Client: My target is a deazaflavin-dependent oxidoreductase of the nitroreductase family, from Actinomycetes, and my binder is a nanobody.

The target sequence is: MPTVPSDEEFRTYNEGVIREFRANRGTVSRPPFPILLLTTTGARTGRRATVPLGFGVDDEGRVFVVASKAGSPTHPAWFHNLRADPVVTVELGAGSYRARAVVTTGEERDRLYRLVSDGTSAYEQNTDRKFPVIVLEGVPAPA

The starting design is: DVQLQASGGGSVQAGGSLRLSCVASQNISRFLAMGWYRQVPGSQRERVALILFDIILYAGSVEGRFTISRDNAKNSIYLQMNNLKPEDSAVYYCRAQDYTPYWGQGTQVTVSS

Modelled complex:
Amino acid sequence: MPTVPSDEEFRTYNEGVIREFRANRGTVSRPPFPILLLTTTGARTGRRATVPLGFGVDDEGRVFVVASKAGSPTHPAWFHNLRADPVVTVELGAGSYRARAVVTTGEERDRLYRLVSDGTSAYEQNTDRKFPVIVLEGVPAPA
Amino acid sequence: DVQLQASGGGSVQAGGSLRLSCVASQNISRFLAMGWYRQVPGSQRERVALILFDIILYAGSVEGRFTISRDNAKNSIYLQMNNLKPEDSAVYYCRAQDYTPYWGQGTQVTVSS
């Protein structure tokens, strides 16, 4: 069995996770850890795209995500989207908020990454590239 | 204009329990997150427990011993601290966040060995 699903298998899996998330106040059976839904605006298409992601929370209560695409040499599409339009929507639990995506650099990126990595999931130790770490800072809805 | 009033700190021997309370001046359902942080002199504040919408997160050092809870009718959150250790001694702060963070005043917890 291939270890890397096709694009259609990824899409179908994600659609199932999203449906379960919304039906169950943010609780899903897979993956076995808490997730959020991130909705970005397609950089080329202008269309909204929603993906389920694991997340971290720093000492100040800021929610962040890691663009780790399982060892791919390229960043995930949602990362490119938020670079083009940093205003995104975050769904967590039964709630939702608008956020500005802030890409962290340097020591801050490294510190945040260490909050969510461990010896068994220290994926960067096996690659030459550091993954982007993005803080999702809540912003008010437009007037 | 959000006021957070923390209480319930005190001195206790190791192995003891305390319950902290934090009452908000506004309906707590408006906040994206509420939680408890602690600080010892000379260190940065560290998160102890957080309610983020319906998700609860604990620092690894307190998991299994501390329980955060929320009572929307009383505009309050609580921290039940069991099996306290000297390392838990700190000033404890409650925090609420919508798009801006709000902090309560601290309440001292002192755990003697």

How does it sit?

Consultant: Every structure and binding effect here is a prediction rather than a measurement. Numbering runs sequentially along each chain, not by an antibody scheme.

In the binder's CDR2, L52 and F53 rest against target L92, with F53 also reaching G95 and Y97. Binder L57 meets target V57, and D54 forms a salt bridge with target R25. In CDR1, L32 lies against target Y97. Framework residues Y37 and R47, with R95 of CDR3, hydrogen-bond to the target backbone from V57 to E60, while CDR3's Y99 covers target G138, V139 and P140. This is our first baseline.

Client: What do D54R, R95I and Y99D together do to the strength of the complex? The old residues touch target R25, E60 and G138 to P140, respectively.

Consultant: They are predicted to weaken it, so the baseline stays. The design has no reliable placement, and with three contacts altered at once, no single swap can take the blame.

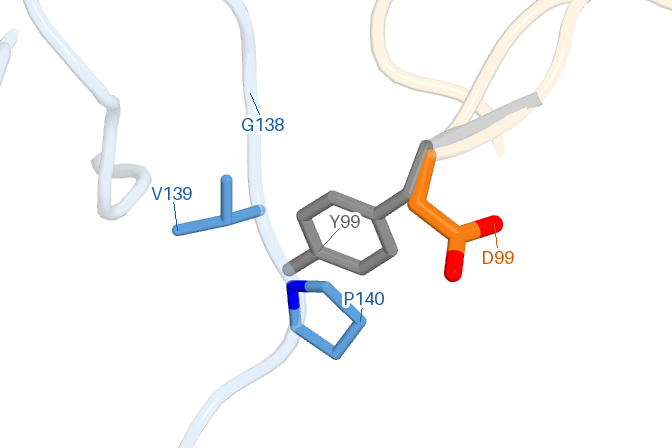
Y99D, laid onto the earlier pose, with the old side chain gray, the new one orange and target G138, V139 and P140 blue. These views use one predicted model apiece and draw its polar contacts as dashes; the text goes by what most predictions agree on, which may be fewer bonds.

Client: What would you expect from R95E alone, replacing the arginine that bonds to the backbone of target E60?

Consultant: Probably weaker binding. Its pose is uncertain, but glutamate cannot donate that hydrogen bond, and the target's acidic D58, D59 and E60 may repel it.

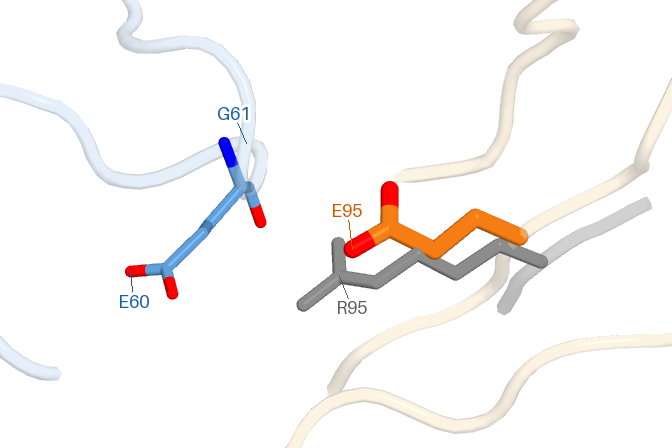
R95E beside target E60 and G61.

Client: I'm worried L52G, I55T and L57Y in CDR2 might wreck binding. L52 and L57 rest on target L92 and V57, and I55 grazes L92 and G93. Should I be?

Consultant: Yes, binding is predicted to worsen, and no dependable pose emerges. Glycine and threonine remove nonpolar surface while tyrosine adds bulk, and any of these could disturb the fit.

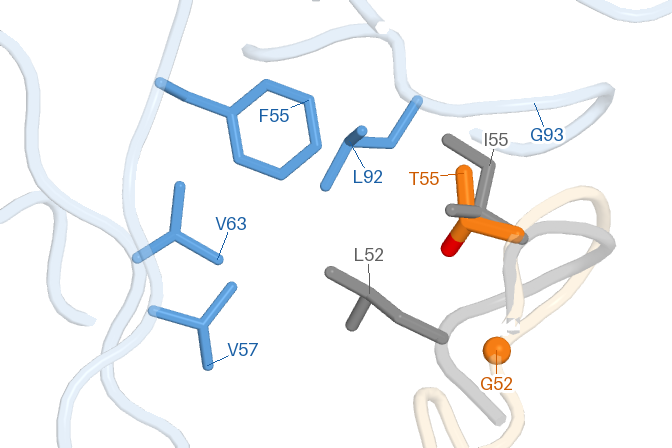
I55T and L52G, laid onto the earlier pose, near target F55, V57, V63 and L92.

Client: In the model, does D54N tighten or loosen the complex? D54 makes the salt bridge to target R25.

Consultant: It tightens the modelled complex and becomes the baseline. N54 hydrogen-bonds to the backbone of target R25 and A94 and lies against G93. An amide can donate hydrogen bonds as well as accept them, which may suit these loops better than a charge does.

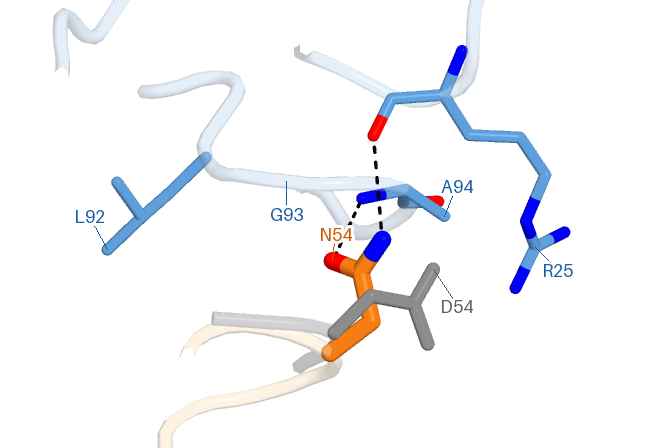
D54N among target R25, L92, G93 and A94.

Client: I only have budget for designs that improve binding. Does L32I, at the CDR1 contact with target Y97, qualify?

Consultant: It doesn't; predicted binding is flat, so L32 stays. Isoleucine meets the same tyrosine, which apparently accepts either isomer.

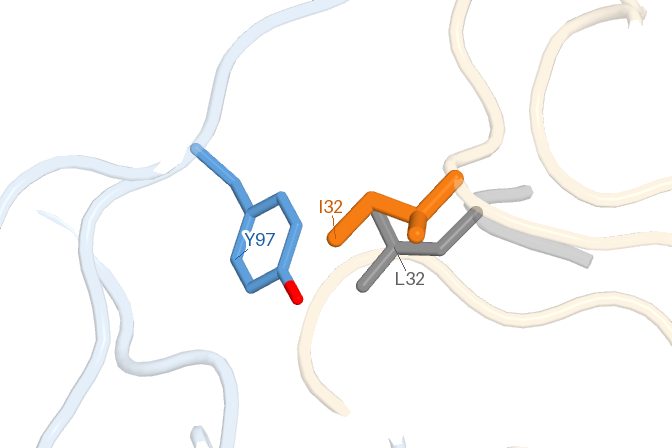
L32I beside target Y97.

Client: What does N54M do to the complex, given the asparagine's bonds to target R25 and A94?

Consultant: It weakens it sharply in the prediction, leaving no trustworthy pose. Methionine's side chain cannot replace those bonds and may be too long for the space.

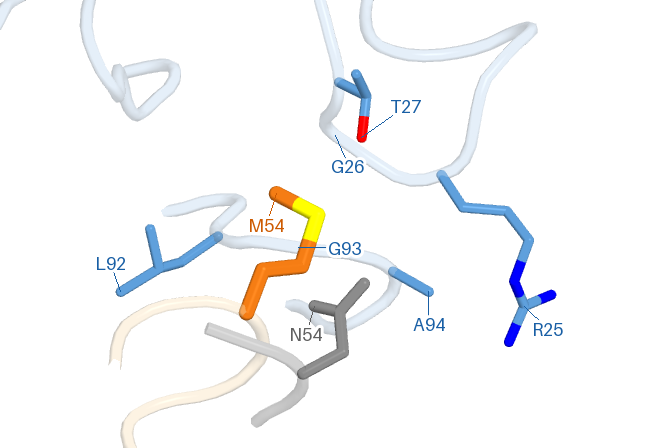
N54M near target R25, G26, T27, G93 and A94.

Client: Q97 in CDR3 only brushes target E60. What would you expect Q97R to do, if anything?

Consultant: Probably strengthen binding, so it joins D54N in the baseline. R97 lightly touches target E60 and R62. A positive charge near E60 might help, but such faint contacts don't really explain the gain.

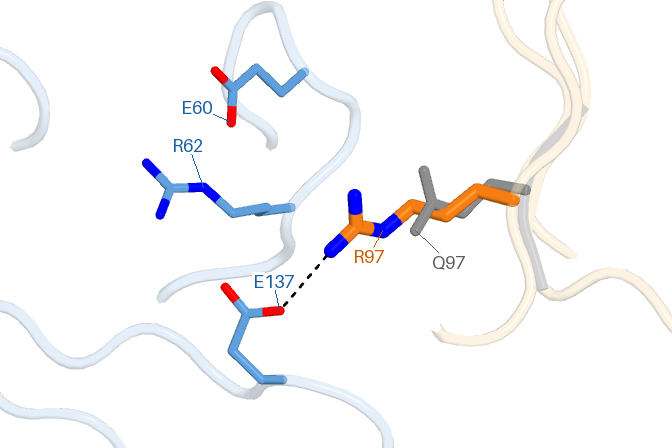
Q97R with target E60, R62 and E137.

Client: Binder I55 now sits against target L92 and G93. Should I worry about I55R?

Consultant: Yes, binding is predicted to be far worse, and the nanobody cannot be placed with confidence. A long, charged side chain is probably a poor match for the nonpolar surface around target L92.

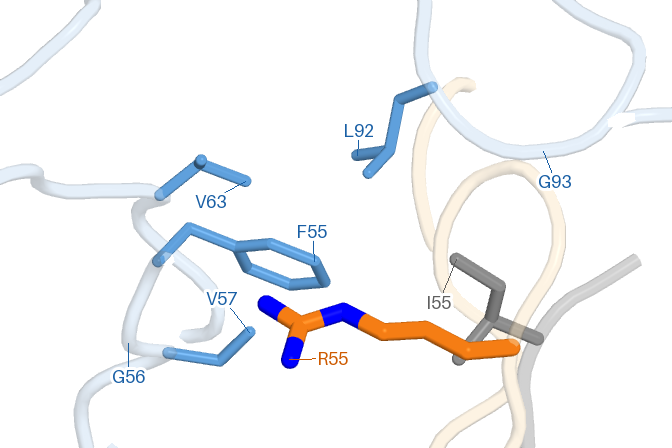
I55R, laid onto the earlier pose, near target F55, V57, V63, L92 and G93.

Client: Does N54S tighten or loosen the modelled complex? N54 bonds to the backbone of target R25 and A94 and nestles against G93 and A94.

Consultant: It loosens it in the model. Serine keeps the bond to A94 but loses the one to R25, along with the packing. It seems too short to bridge both target loops.

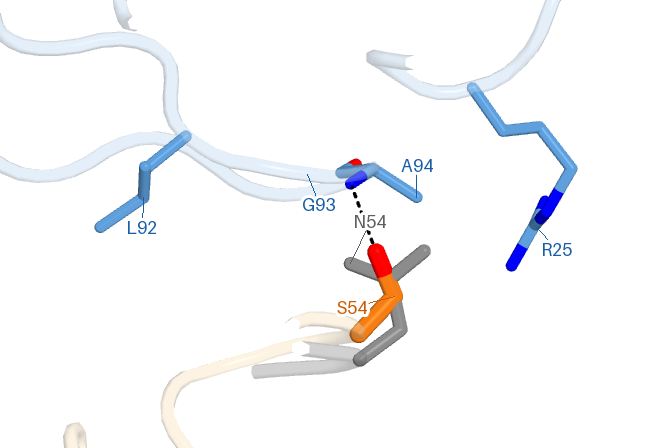
N54S among target R25, L92, G93 and A94.

Client: Does a design with L32I, R97I and Y99H earn a place in my budget? L32 contacts target Y97, R97 skims E60 and R62, and Y99 covers V139 and P140.

Consultant: It does; predicted binding goes up, and all three swaps enter the baseline. I32 and H99 keep their predecessors' partners, while I97 settles against target G61. Glycine leaves its backbone open to a nonpolar neighbor, so that contact may help, though this design cannot separate the swaps.

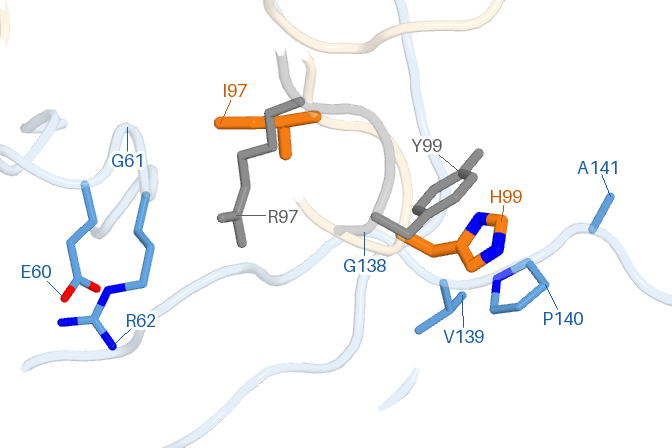
Y99H and R97I with target E60, G61, R62, V139 and P140.

Client: What does I55E do to the strength of the complex, at that contact with target L92 and G93?

Consultant: It is predicted to weaken it greatly, with no clear pose. Since both charges fare badly here, the likely problem is losing a hydrophobic side chain, whatever the sign of its replacement.

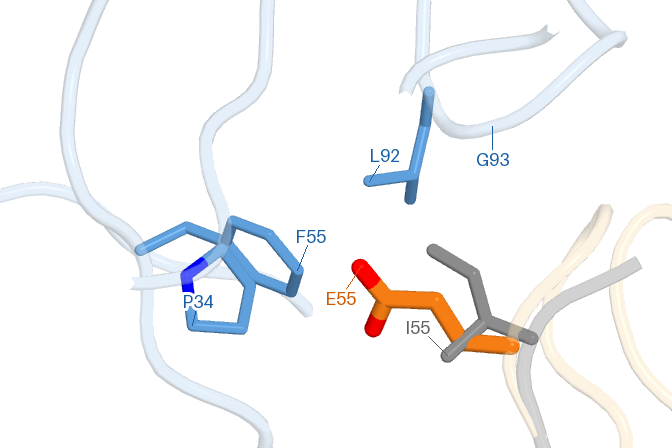
I55E, laid onto the earlier pose, near target P34, F55, L92 and G93.

Client: L50 in CDR2 makes only glancing contact with target V57 and G61. What would you expect of L50K?

Consultant: Probably much weaker binding. No convincing pose emerges, and leucine's light contacts don't account for so large a loss. Lysine may be costly to shield from water there.

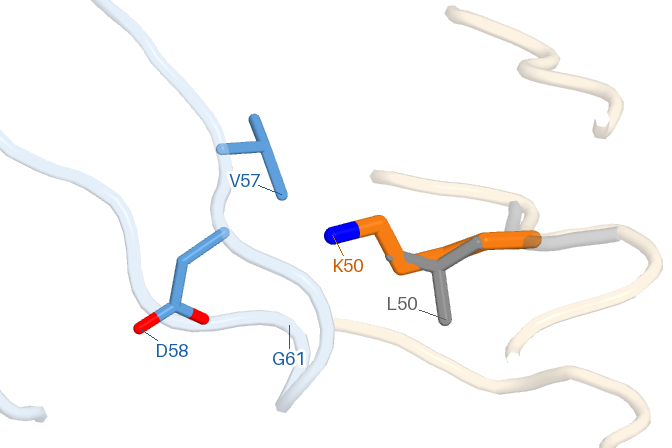
L50K, laid onto the earlier pose, by target V57, D58 and G61.

Client: Binder F53 lies across target L92, G95, S96 and Y97. Could F53V wreck binding?

Consultant: Yes, predicted binding falls steeply, and the placement becomes uncertain. Valine is hydrophobic too, but presumably too small to cover the stretch of strand that the flat ring spans.

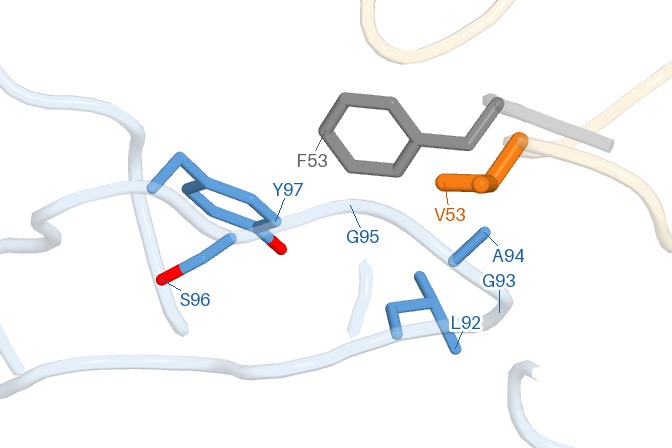
F53V beside target L92 through Y97.

Client: Does L50Q tighten or loosen the model, where leucine grazes target V57 and G61?

Consultant: It loosens the modelled complex considerably. Q50 gains a hydrogen bond to the backbone of target G61, and binder R47 now leans on target V57, but binder Y37 loses its bond to target D59. A new hydrogen bond need not be a net gain. Together with L50K, this suggests the position needs to stay nonpolar.

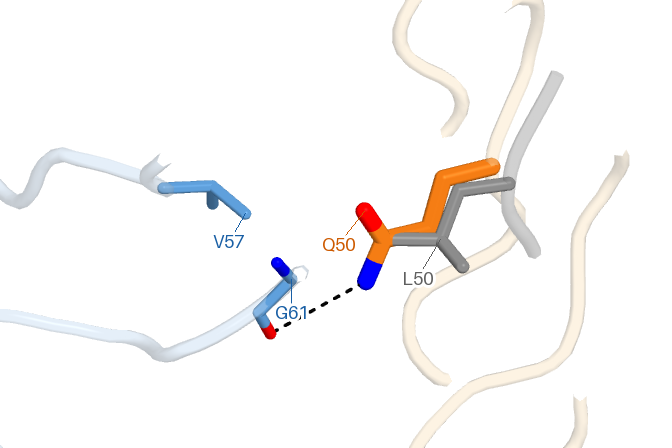
L50Q with target V57 and G61.

Client: Do L52Y, I55R and H99R together qualify for my budget? L52 touches target V63 and L92, I55 touches L92 and G93, and H99 touches V139 and P140.

Consultant: They don't; predicted binding drops a long way, without a credible pose. I55R was very damaging alone and may be enough to explain this, so we learn little about the other two.

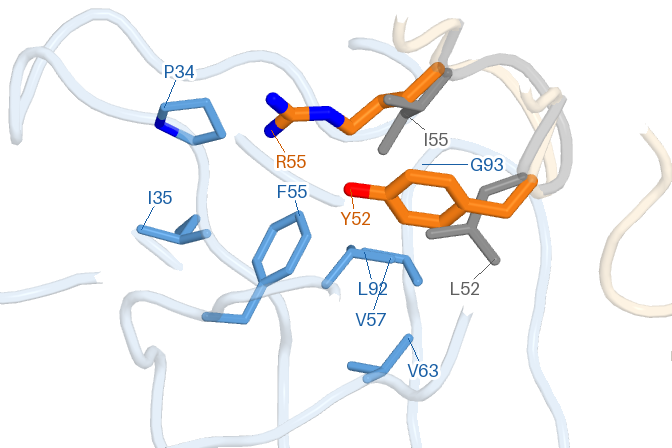
L52Y and I55R, laid onto the earlier pose, near target F55, V57, V63, L92 and G93.

Client: What do H99Y, T100G and P101A in CDR3 do to the complex? H99 rests on target V139 and P140, and the others have no lasting target contact.

Consultant: Nothing notable in the prediction, so the baseline stands. Y99 covers the same pair, while G100 and A101 still make no consistent contact. Either ring appears to serve at 99.

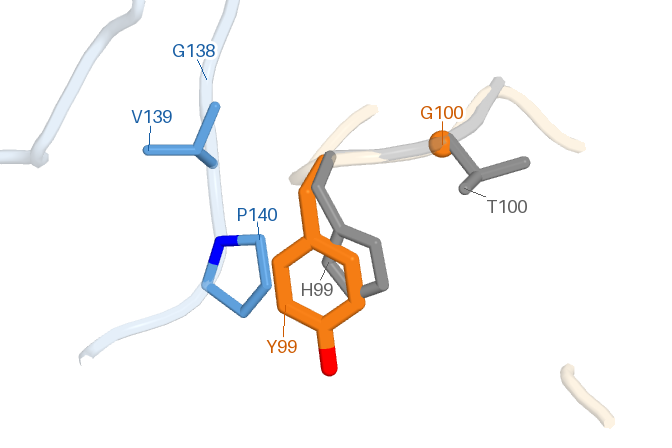
H99Y and T100G near target G138, V139 and P140.

Client: Binder I97 lies against target G61. What would you expect I97Q to do?

Consultant: Probably weaken binding a great deal. Glutamine, the starting residue, only skims target E60 and G61. This swap isolates the position and supports the idea that isoleucine's nonpolar packing matters.

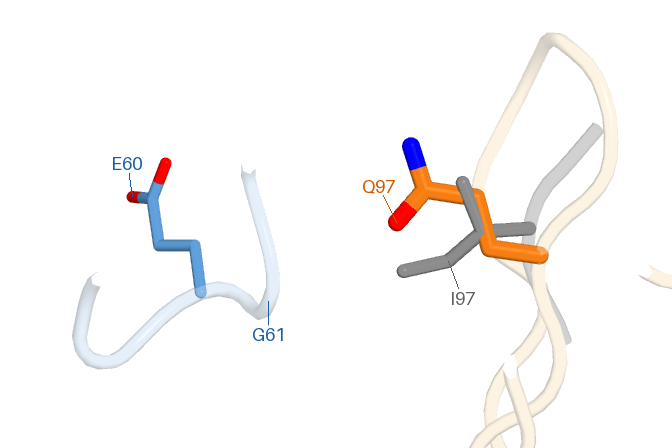
I97Q beside target E60 and G61.

Client: Which design comes out best overall?

Consultant: The one carrying L32I, D54N, Q97I and Y99H relative to the start. It is predicted to bind far better than the starting design, with moderate confidence in its interface.

Its sequence is: DVQLQASGGGSVQAGGSLRLSCVASQNISRFIAMGWYRQVPGSQRERVALILFNIILYAGSVEGRFTISRDNAKNSIYLQMNNLKPEDSAVYYCRAIDHTPYWGQGTQVTVSS

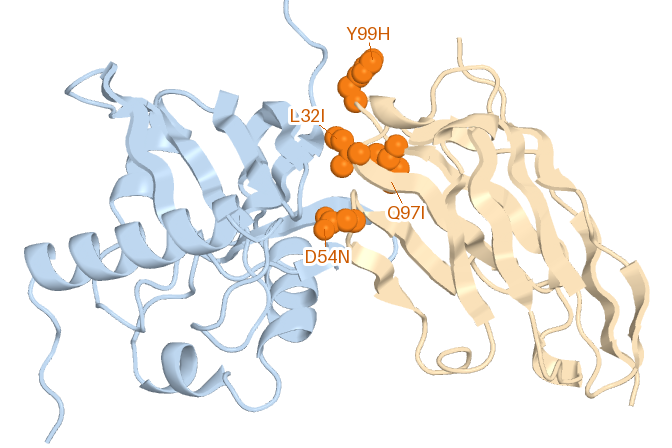
The whole final complex, with the target pale blue, the binder pale orange and side chains that differ from the start as orange spheres.

Client: So what does this target want from a binder?

Consultant: The predictions favor a hydrophobic CDR2 gathered around target L92, with leucine at binder position 52, a broad ring at 53 and isoleucine at 55. Leucine at 50 also matters despite its faint contacts. At 54 they favor asparagine, whose amide links the backbones of two target loops.

Along target V57 to G61, the favored design keeps backbone hydrogen bonds from binder Y37, R47 and R95, with nonpolar packing from L57 and I97. Of those, only 95 and 97 are probed by single swaps. There is more latitude at binder 32, where leucine or isoleucine meets target Y97, and apparently at 99, where histidine or tyrosine covers target V139 and P140.

The predictions argue against either charge at 55, lysine or glutamine at 50, shrinking 53 to valine, methionine or serine at 54, glutamate at 95, and glutamine at 97.